# Substitutions in a Helical Minibinder against an HsdR N-Terminal Domain

The target was the type I restriction enzyme HsdR N-terminal domain-containing protein from Bacteroidota.

Target sequence: MIKVNYPEPVFRFKEENGKEMIFDFIRKQWLLLNEEEWVRQNFIQFLVQELKYPLGLIAVEKEIQLGELKKRFDILVYDRDHKPWMLVECKAGEIALDEKVLHQVLRYNISMPANFLVITNGQFTCAWEKINDELKEISQMPVWK

Starting minibinder sequence: SREELREEFRKLEQKFNRLINELYRAYKRGGKGDEEEEERLEKEAKEVFKQLEKAYKKLEAAQ

Structure prediction before any mutation:
Amino acid sequence: MIKVNYPEPVFRFKEENGKEMIFDFIRKQWLLLNEEEWVRQNFIQFLVQELKYPLGLIAVEKEIQLGELKKRFDILVYDRDHKPWMLVECKAGEIALDEKVLHQVLRYNISMPANFLVITNGQFTCAWEKINDELKEISQMPVWK
Amino acid sequence: SREELREEFRKLEQKFNRLINELYRAYKRGGKGDEEEEERLEKEAKEVFKQLEKAYKKLEAAQ
Repeated sequence: MIKVNYPEPVFRFKEENGKEMIFDFIRKQWLLLNEEEWVRQNFIQFLVQELKYPLGLIAVEKEIQLGELKKRFDILVYDRDHKPWMLVECKAGEIALDEKVLHQVLRYNISMPANFLVITNGQFTCAWEKINDELKEISQMPVWK
Repeated sequence: SREELREEFRKLEQKFNRLINELYRAYKRGGKGDEEEEERLEKEAKEVFKQLEKAYKKLEAAQ
């Protein structure tokens, strides 16, 4: 279990046609604000502001080719060589470990060699380090190198 | 007590991590028979994780 200390957020909001929008600093675009997007944007701020992960190496809702399949991942952090390093899946409310979430974190990770796997709803965060063919639960987010 | 809540949480966390590793290995193996094991492990992991979230909420409320 990871304790997440969310920093004081500096978000940009606007209303457009009766819809509340939030600005995504990674993708540089306005997004419809919902509960899952709120969790995602706050977690990104934690990664960047608290953990000092490099903003330019964070991708959001990125599609990756895995063999013959294309799969979209919620948050990807790359290492210095631009290889996948950490995968984060964000959920609104209670985390339902449905088949989709388990496949994103576990099954598809077999083909994409991310070193760290994270699932969060903003209040409850689990993380693992991939060591050889096993997953070791970690209690602190890794230092980005 | 808070200590009892911490112990319940720790036990569930350990159980969950074992299930996740079993499931990860099952996904890597693939094949017939493994599909039945995958479904069983997925169901069990979902049930244990729900208990883990509940235990976490109890522990947070007890602080």

Every structure and every verdict on binding below was computed from a modelled interface; none was measured.

## The middle of helix 1

The first candidate carried Y27K. With this substitution, the binder was predicted to bind the target far less avidly, and the starting design remained the incumbent. Y27 sits on the binder's helix 1, where its ring packed against H103, L106 and R107 on a helix of the target. The model gave no trustworthy placement for K27, so its new contacts cannot be read. A likely reason is that lysine gave up the aromatic ring and brought a positive charge towards the target's R107.

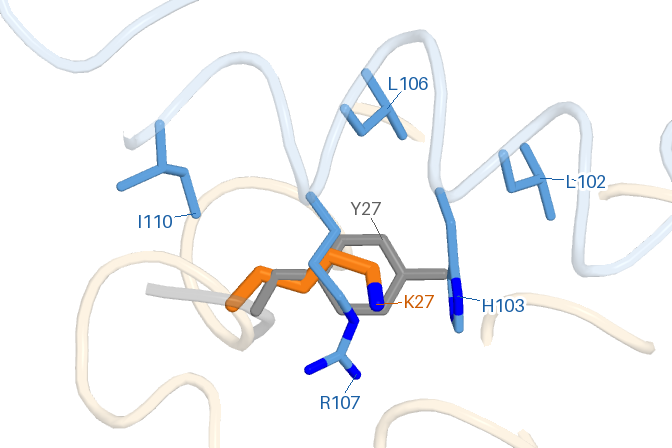
Y27K, with the variant laid onto the earlier design's pose (old side chain gray, new one orange), beside target residues L102, H103, L106, R107 and I110 in blue. In every panel, a dashed line is a polar contact in that particular model; the discussion ignores those that don't recur across predictions.

The next candidate placed arginine at the same position. With Y27R in place, the binder was predicted to underperform the incumbent by a wide margin, and the substitution was dropped. The contacts at stake were again those with the target's H103, L106 and R107, and again the modelled position of the new residue was too uncertain to interpret. Arginine is longer than lysine but shares its charge, so repulsion from R107 remains a plausible cause.

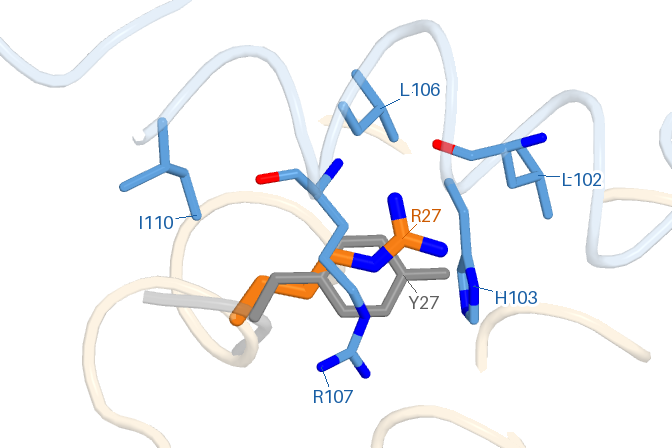
Y27R, with the variant laid onto the earlier design's pose, beside target residues L102, H103, L106, R107 and I110.

One helical turn earlier came L23Q. Against the target, the L23Q variant was computed to perform far worse than the incumbent, which was kept. L23 had packed on L102 and L106, two leucines of the same target helix. No reliable pose emerged for Q23. Glutamine is similar in size to leucine but polar, and it probably paid a price for burying its amide against greasy neighbours.

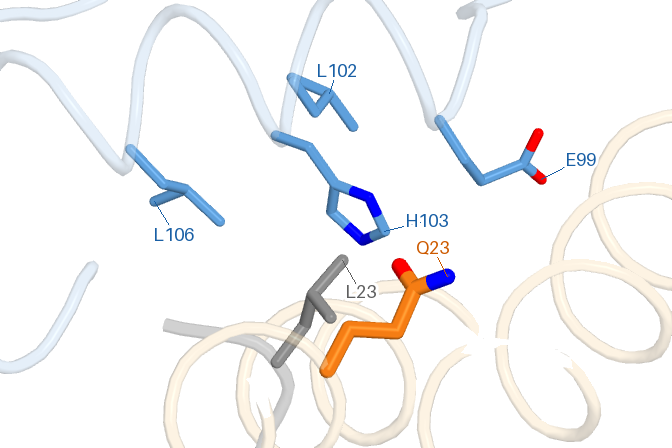
L23Q beside target residues E99, L102, H103 and L106.

## The ends of the helix 1 contact

F9Y moved attention to the start of helix 1. Relative to the incumbent, F9Y probably bound about the same, according to the prediction, and it was not carried forward. F9 had packed on M1, at the target's N-terminus. Y9 kept that packing and added a hydrogen bond to the backbone of M1, while elsewhere the binder's L52 lost its contact with the target's F124. The added hydroxyl probably brought little net benefit.

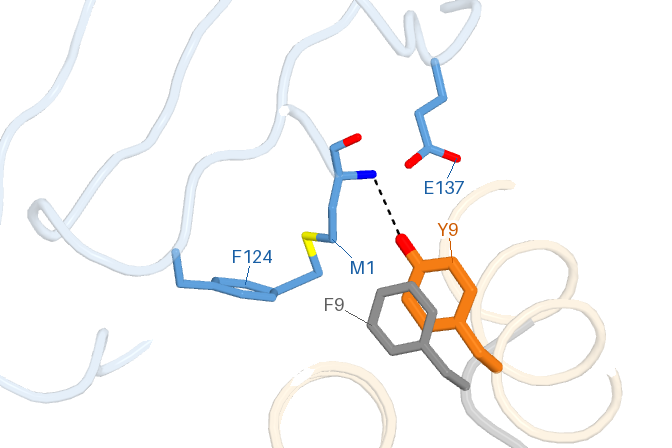
F9Y beside target residues M1, F124 and E137.

K28N lay at the other end of the helix 1 contact. With K28N, the binder was expected to bind the target about as well as before, and the incumbent stood. K28 had packed on the target's I110 and D133, with both a salt bridge to D133 and a hydrogen bond to its backbone. N28 kept only the packing on I110. Asparagine is shorter and uncharged, which fits the loss of the salt bridge. That the prediction hardly moved suggests this charge pair contributed little.

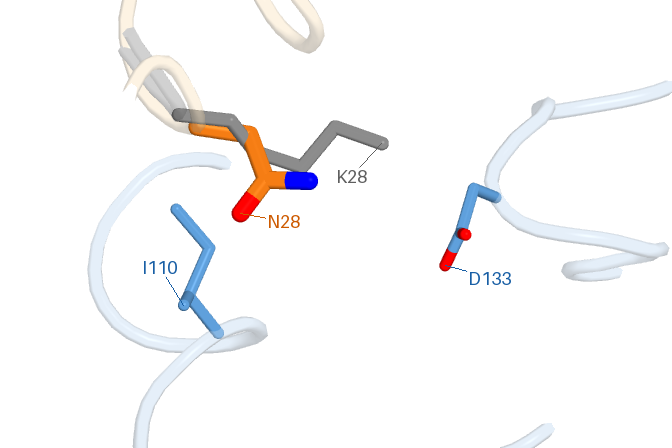
K28N beside target residues I110 and D133.

## The helix 1 core and its polar edge

Y27W returned to the position already tried with lysine and arginine. With Y27W in place, the binder was predicted to fall far short of the incumbent, so Y27 was retained. Tryptophan is aromatic and uncharged, yet the model could not settle it with any confidence against H103, L106 and R107. The larger ring system may simply have been too bulky for the space tyrosine filled. An aromatic ring alone, then, did not appear to be enough here.

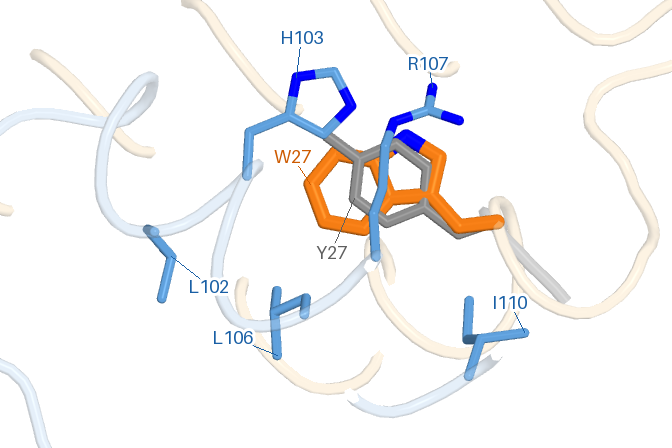
Y27W beside target residues L102, H103, L106, R107 and I110.

I20T changed a residue nearer the middle of helix 1. Against the target, the I20T variant was predicted to perform far worse than the incumbent, which stayed in place. I20 had packed on L106 of the target's helix and W128 on a neighbouring strand. The pose for T20 was not dependable. Threonine is smaller than isoleucine and carries a hydroxyl, so it probably offered too little greasy surface to these two residues.

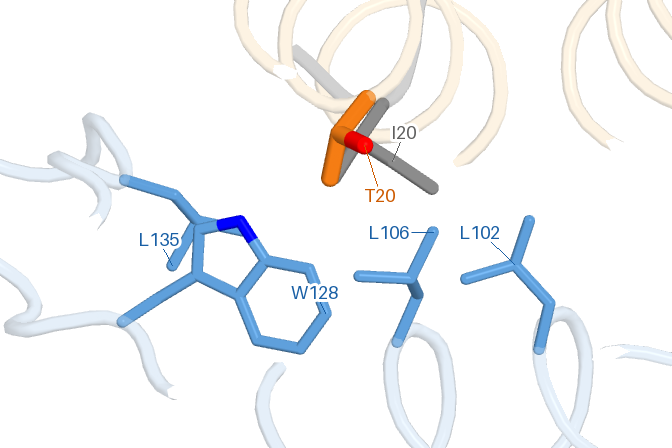
I20T beside target residues L102, L106, W128 and L135.

One turn further along was Y24I. Relative to the incumbent, Y24I probably bound far worse, in the model's estimate, and was set aside. Y24 had packed on L106 and I110 of the target's helix and on L135 of a strand, bridging the two elements. Where I24 would settle remained unclear. Isoleucine is hydrophobic but lacks the broad ring of tyrosine, and may have been too small to serve all three contacts.

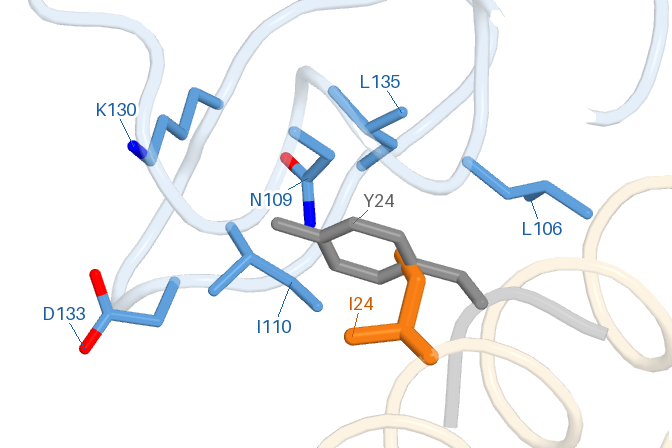
Y24I beside target residues L106, N109, I110, K130, D133 and L135.

N21W altered a polar residue beside that greasy patch. With N21W, the binder was predicted to bind the target far less avidly, and the incumbent was unchanged. The side chain of N21 had made a hydrogen bond to the backbone of the target's L135 while also packing on that residue. The model found no convincing position for W21. Tryptophan is much larger than asparagine and lacks its amide, so both bulk and the lost hydrogen bond could have contributed.

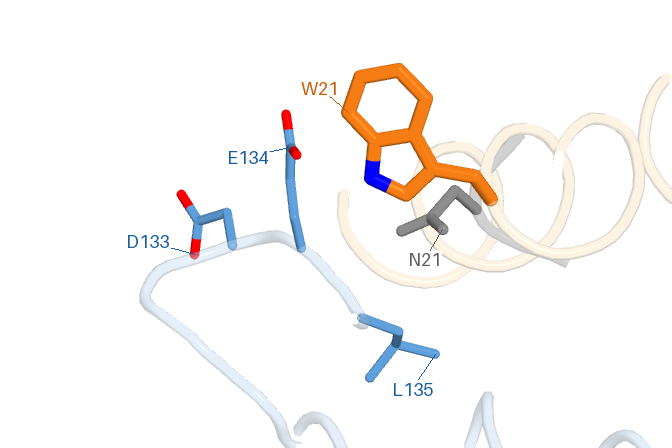
N21W, with the variant laid onto the earlier design's pose, beside target residues D133, E134 and L135.

## Helix 2 at E99, and the polar residues of helix 1

E42D was the first substitution on helix 2. With E42D in place, the binder was predicted to underperform the incumbent severely, and E42 was kept. E42 had packed on the target's L102 despite lying close to E99, which has the same charge. D42 had no clearly modelled pose. Aspartate keeps the negative charge but is shorter, so a plausible explanation is that it reached L102 less well.

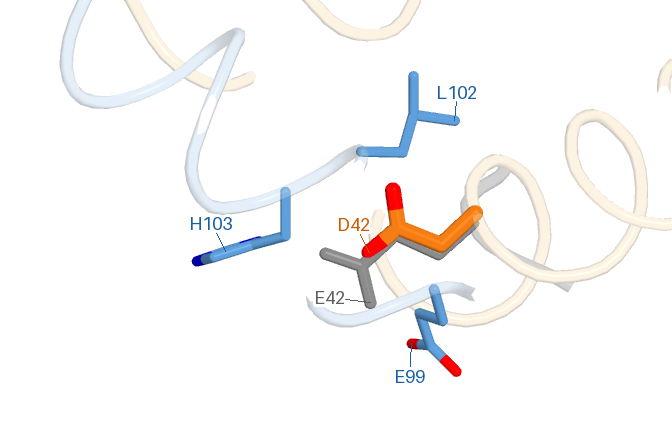
E42D beside target residues E99, L102 and H103.

E13V came next, back on helix 1. Against the target, the E13V variant was computed to perform far worse than the incumbent, which was retained. E13 had made a side-chain hydrogen bond to the backbone of the target's M1 and packed on E137, a residue of like charge. V13 could not be placed with confidence. Valine would have removed the charge clash, but it cannot form the hydrogen bond, and that loss probably mattered more.

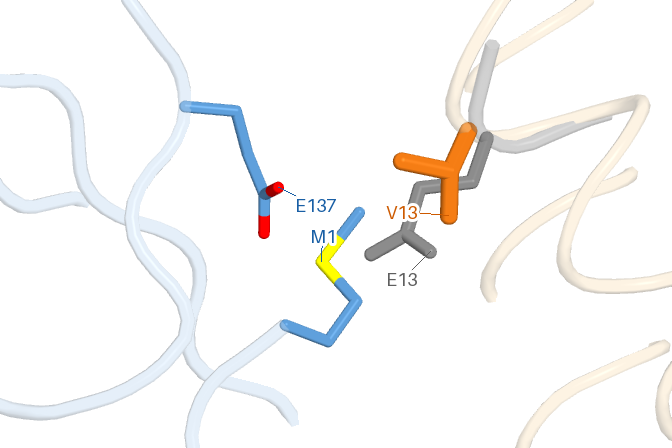
E13V beside target residues M1 and E137.

E42W then put a large aromatic residue on helix 2. Relative to the incumbent, E42W probably bound far worse, by the computed ranking, and it was rejected. The old contacts were those already described, packing on the target's L102 near E99. W42 had no trustworthy position in the model. Removing the negative charge beside E99 did not rescue the candidate, perhaps because the tryptophan was too bulky.

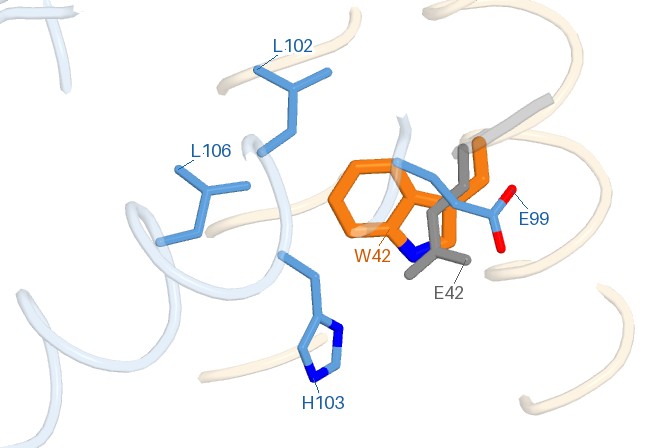
E42W beside target residues E99, L102, H103 and L106.

N21L tested a greasy residue closer to asparagine in size. With N21L, the binder was expected to bind the target far less avidly, and the incumbent held. As before, the contacts at risk were the hydrogen bond to the L135 backbone and the packing on L135. The model left L21 without a dependable pose. Leucine cannot make the side-chain hydrogen bond, which was lost in both substitutions tried here and is the likeliest shared cause.

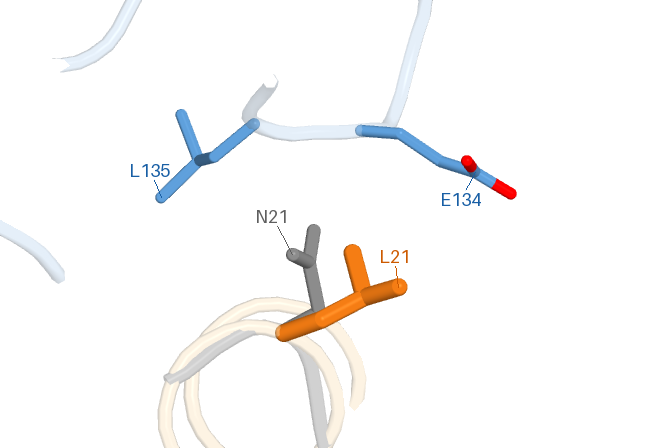
N21L, with the variant laid onto the earlier design's pose, beside target residues E134 and L135.

## Helix 2 over the E94–L97 loop, and its partners on helix 1

E53Q exchanged a charged side chain for a neutral one of nearly equal size. With E53Q in place, the binder was predicted to outperform the incumbent, and it became the new incumbent. E53 had packed on E94 and F124 in the target's loops and made a hydrogen bond to the backbone of I95. Q53 kept that hydrogen bond and the packing on F124, and now packed on I95 instead of E94. Removing a negative charge from beside the target's E94 probably helped.

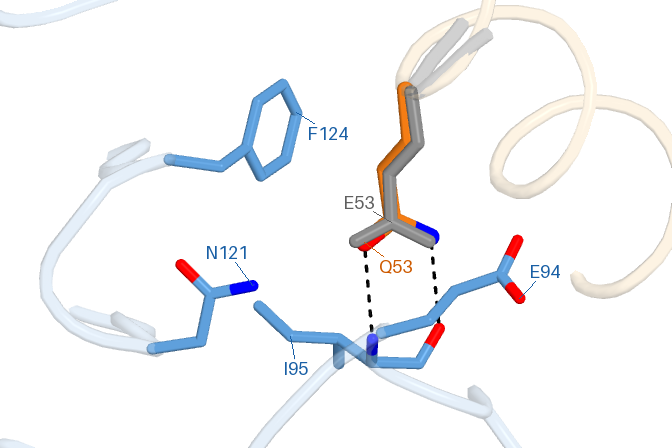
E53Q beside target residues E94, I95, N121 and F124.

All later candidates carried Q53. Against the target, the E42L variant was predicted to perform worse than this incumbent, and it was not adopted. L42 packed on both E99 and L102, and the binder's Y27 gained a hydrogen bond to H103. Elsewhere, however, L23 lost L102, F49 lost I95, and Q53 lost its hydrogen bond to the I95 backbone. Leucine removed the like charge near E99, so that repulsion was probably not the main limit at this position.

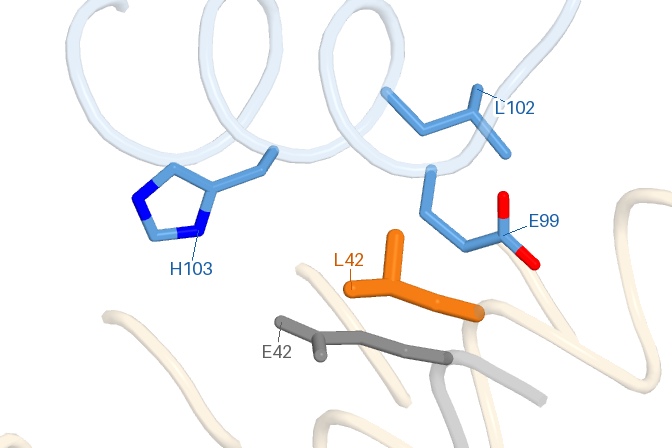
E42L beside target residues E99, L102 and H103.

F9Y was tried again, now alongside Q53. Relative to the incumbent, F9Y probably bound worse this time, according to the prediction, and F9 stayed. Y9 packed on the target's M1 just as F9 had, but the hydrogen bond modelled in the earlier attempt was absent. The polar hydroxyl may therefore have gone uncompensated, though the contacts alone do not settle the matter.

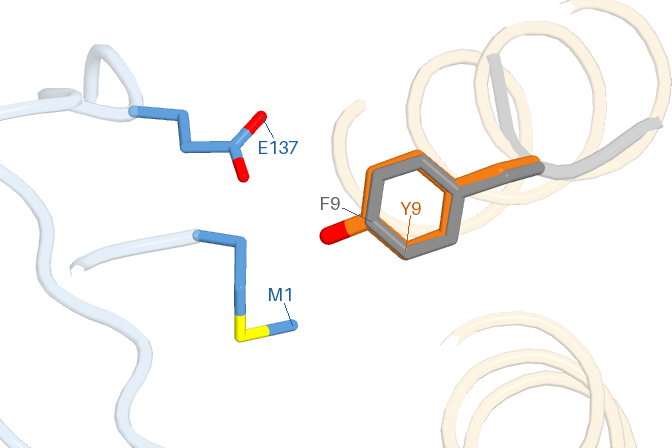
F9Y beside target residues M1 and E137.

I20V was a milder change than the earlier threonine. With I20V, the binder was predicted to bind the target less avidly, and the incumbent was kept. In the incumbent's model I20 packed on L106; V20 packed on L106 and W128. Elsewhere, the binder's E38 lost its salt bridge with R107, and E42 shifted its packing from L102 to E99, while K57 gained packing on F124. Valine is slightly smaller than isoleucine, which may have disturbed the fit, but its own contacts do not show a loss.

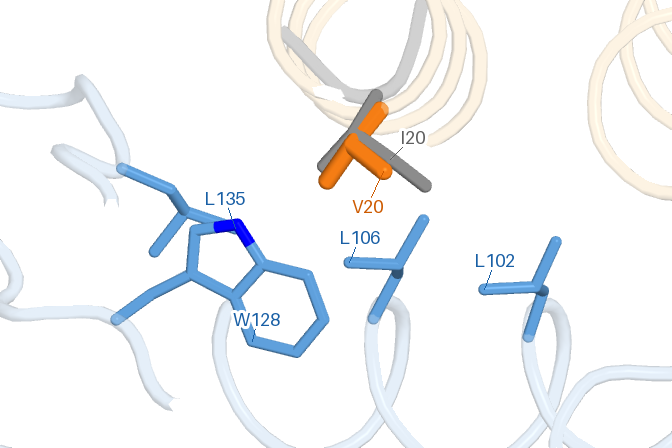
I20V beside target residues L102, L106, W128 and L135.

F49M replaced an aromatic residue on helix 2 with a flexible, unbranched one. With F49M in place, the binder was predicted to outperform the incumbent, and the substitution was carried forward. F49 had packed on I95, L97, F124 and C126; M49 kept only L97 and C126. Around it, E42 gained packing on E99 and a hydrogen bond to H103, and K50 gained packing on I95. Against that, N17 lost a hydrogen bond to E137, L52 lost F124, and Q53 lost its bond to the I95 backbone. Methionine's flexibility may have let the helix settle differently, but the contact changes do not clearly explain the gain.

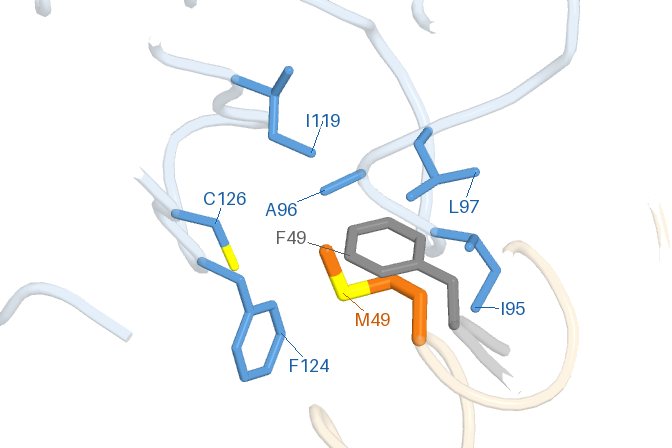
F49M beside target residues I95, A96, L97, I119, F124 and C126.

## The final design

The best design overall carried two substitutions, E53Q and F49M, and was predicted to bind far better than the starting design.

Final minibinder sequence: SREELREEFRKLEQKFNRLINELYRAYKRGGKGDEEEEERLEKEAKEVMKQLQKAYKKLEAAQ

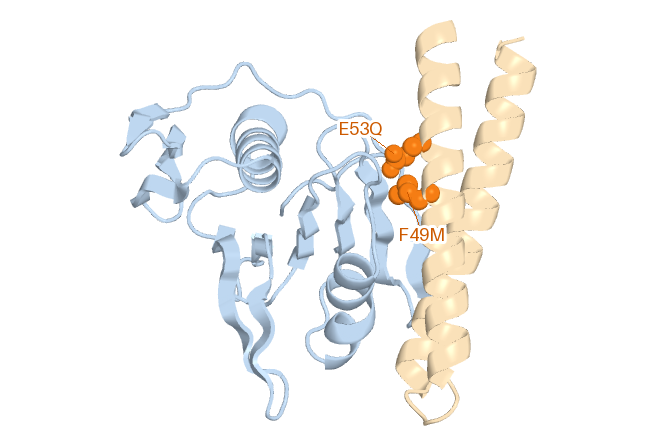
The whole final complex, with the target in pale blue, the binder in pale orange and the side chains that differ from the start as orange spheres.

## What this target wants from a binder

The predictions favor a greasy, closely fitted face on helix 1, set against the target's L102, L106, I110, W128 and L135. Position 23 favored leucine over glutamine, and position 20 favored isoleucine over both threonine and the milder valine. Tyrosine was preferred at 24 over isoleucine, and at 27 over lysine, arginine and tryptophan, so position 27 seems to need a ring of the right size without added positive charge near R107.

Polar residues at the edge of this face also appear to matter. N21 and E13, modelled with side-chain hydrogen bonds to the backbones of L135 and M1, were not replaced successfully by the hydrophobic residues tried. E42 was favored over aspartate, leucine and tryptophan, even though it lies near E99; a like charge nearby is therefore not always worth removing.

On helix 2, a neutral glutamine was favored over glutamate near E94, and methionine over phenylalanine against L97 and C126, the latter for reasons that remain unclear. Positions 9 and 28 looked more tolerant: tyrosine at 9 ranged from neutral to worse depending on the background, and losing the salt bridge from K28 to D133 cost little. The predictions therefore advise against polar or undersized residues in the greasy face, oversized rings at 21, 27 and 42, and the loss of side-chain hydrogen bonds to the target's backbone at 13 and 21.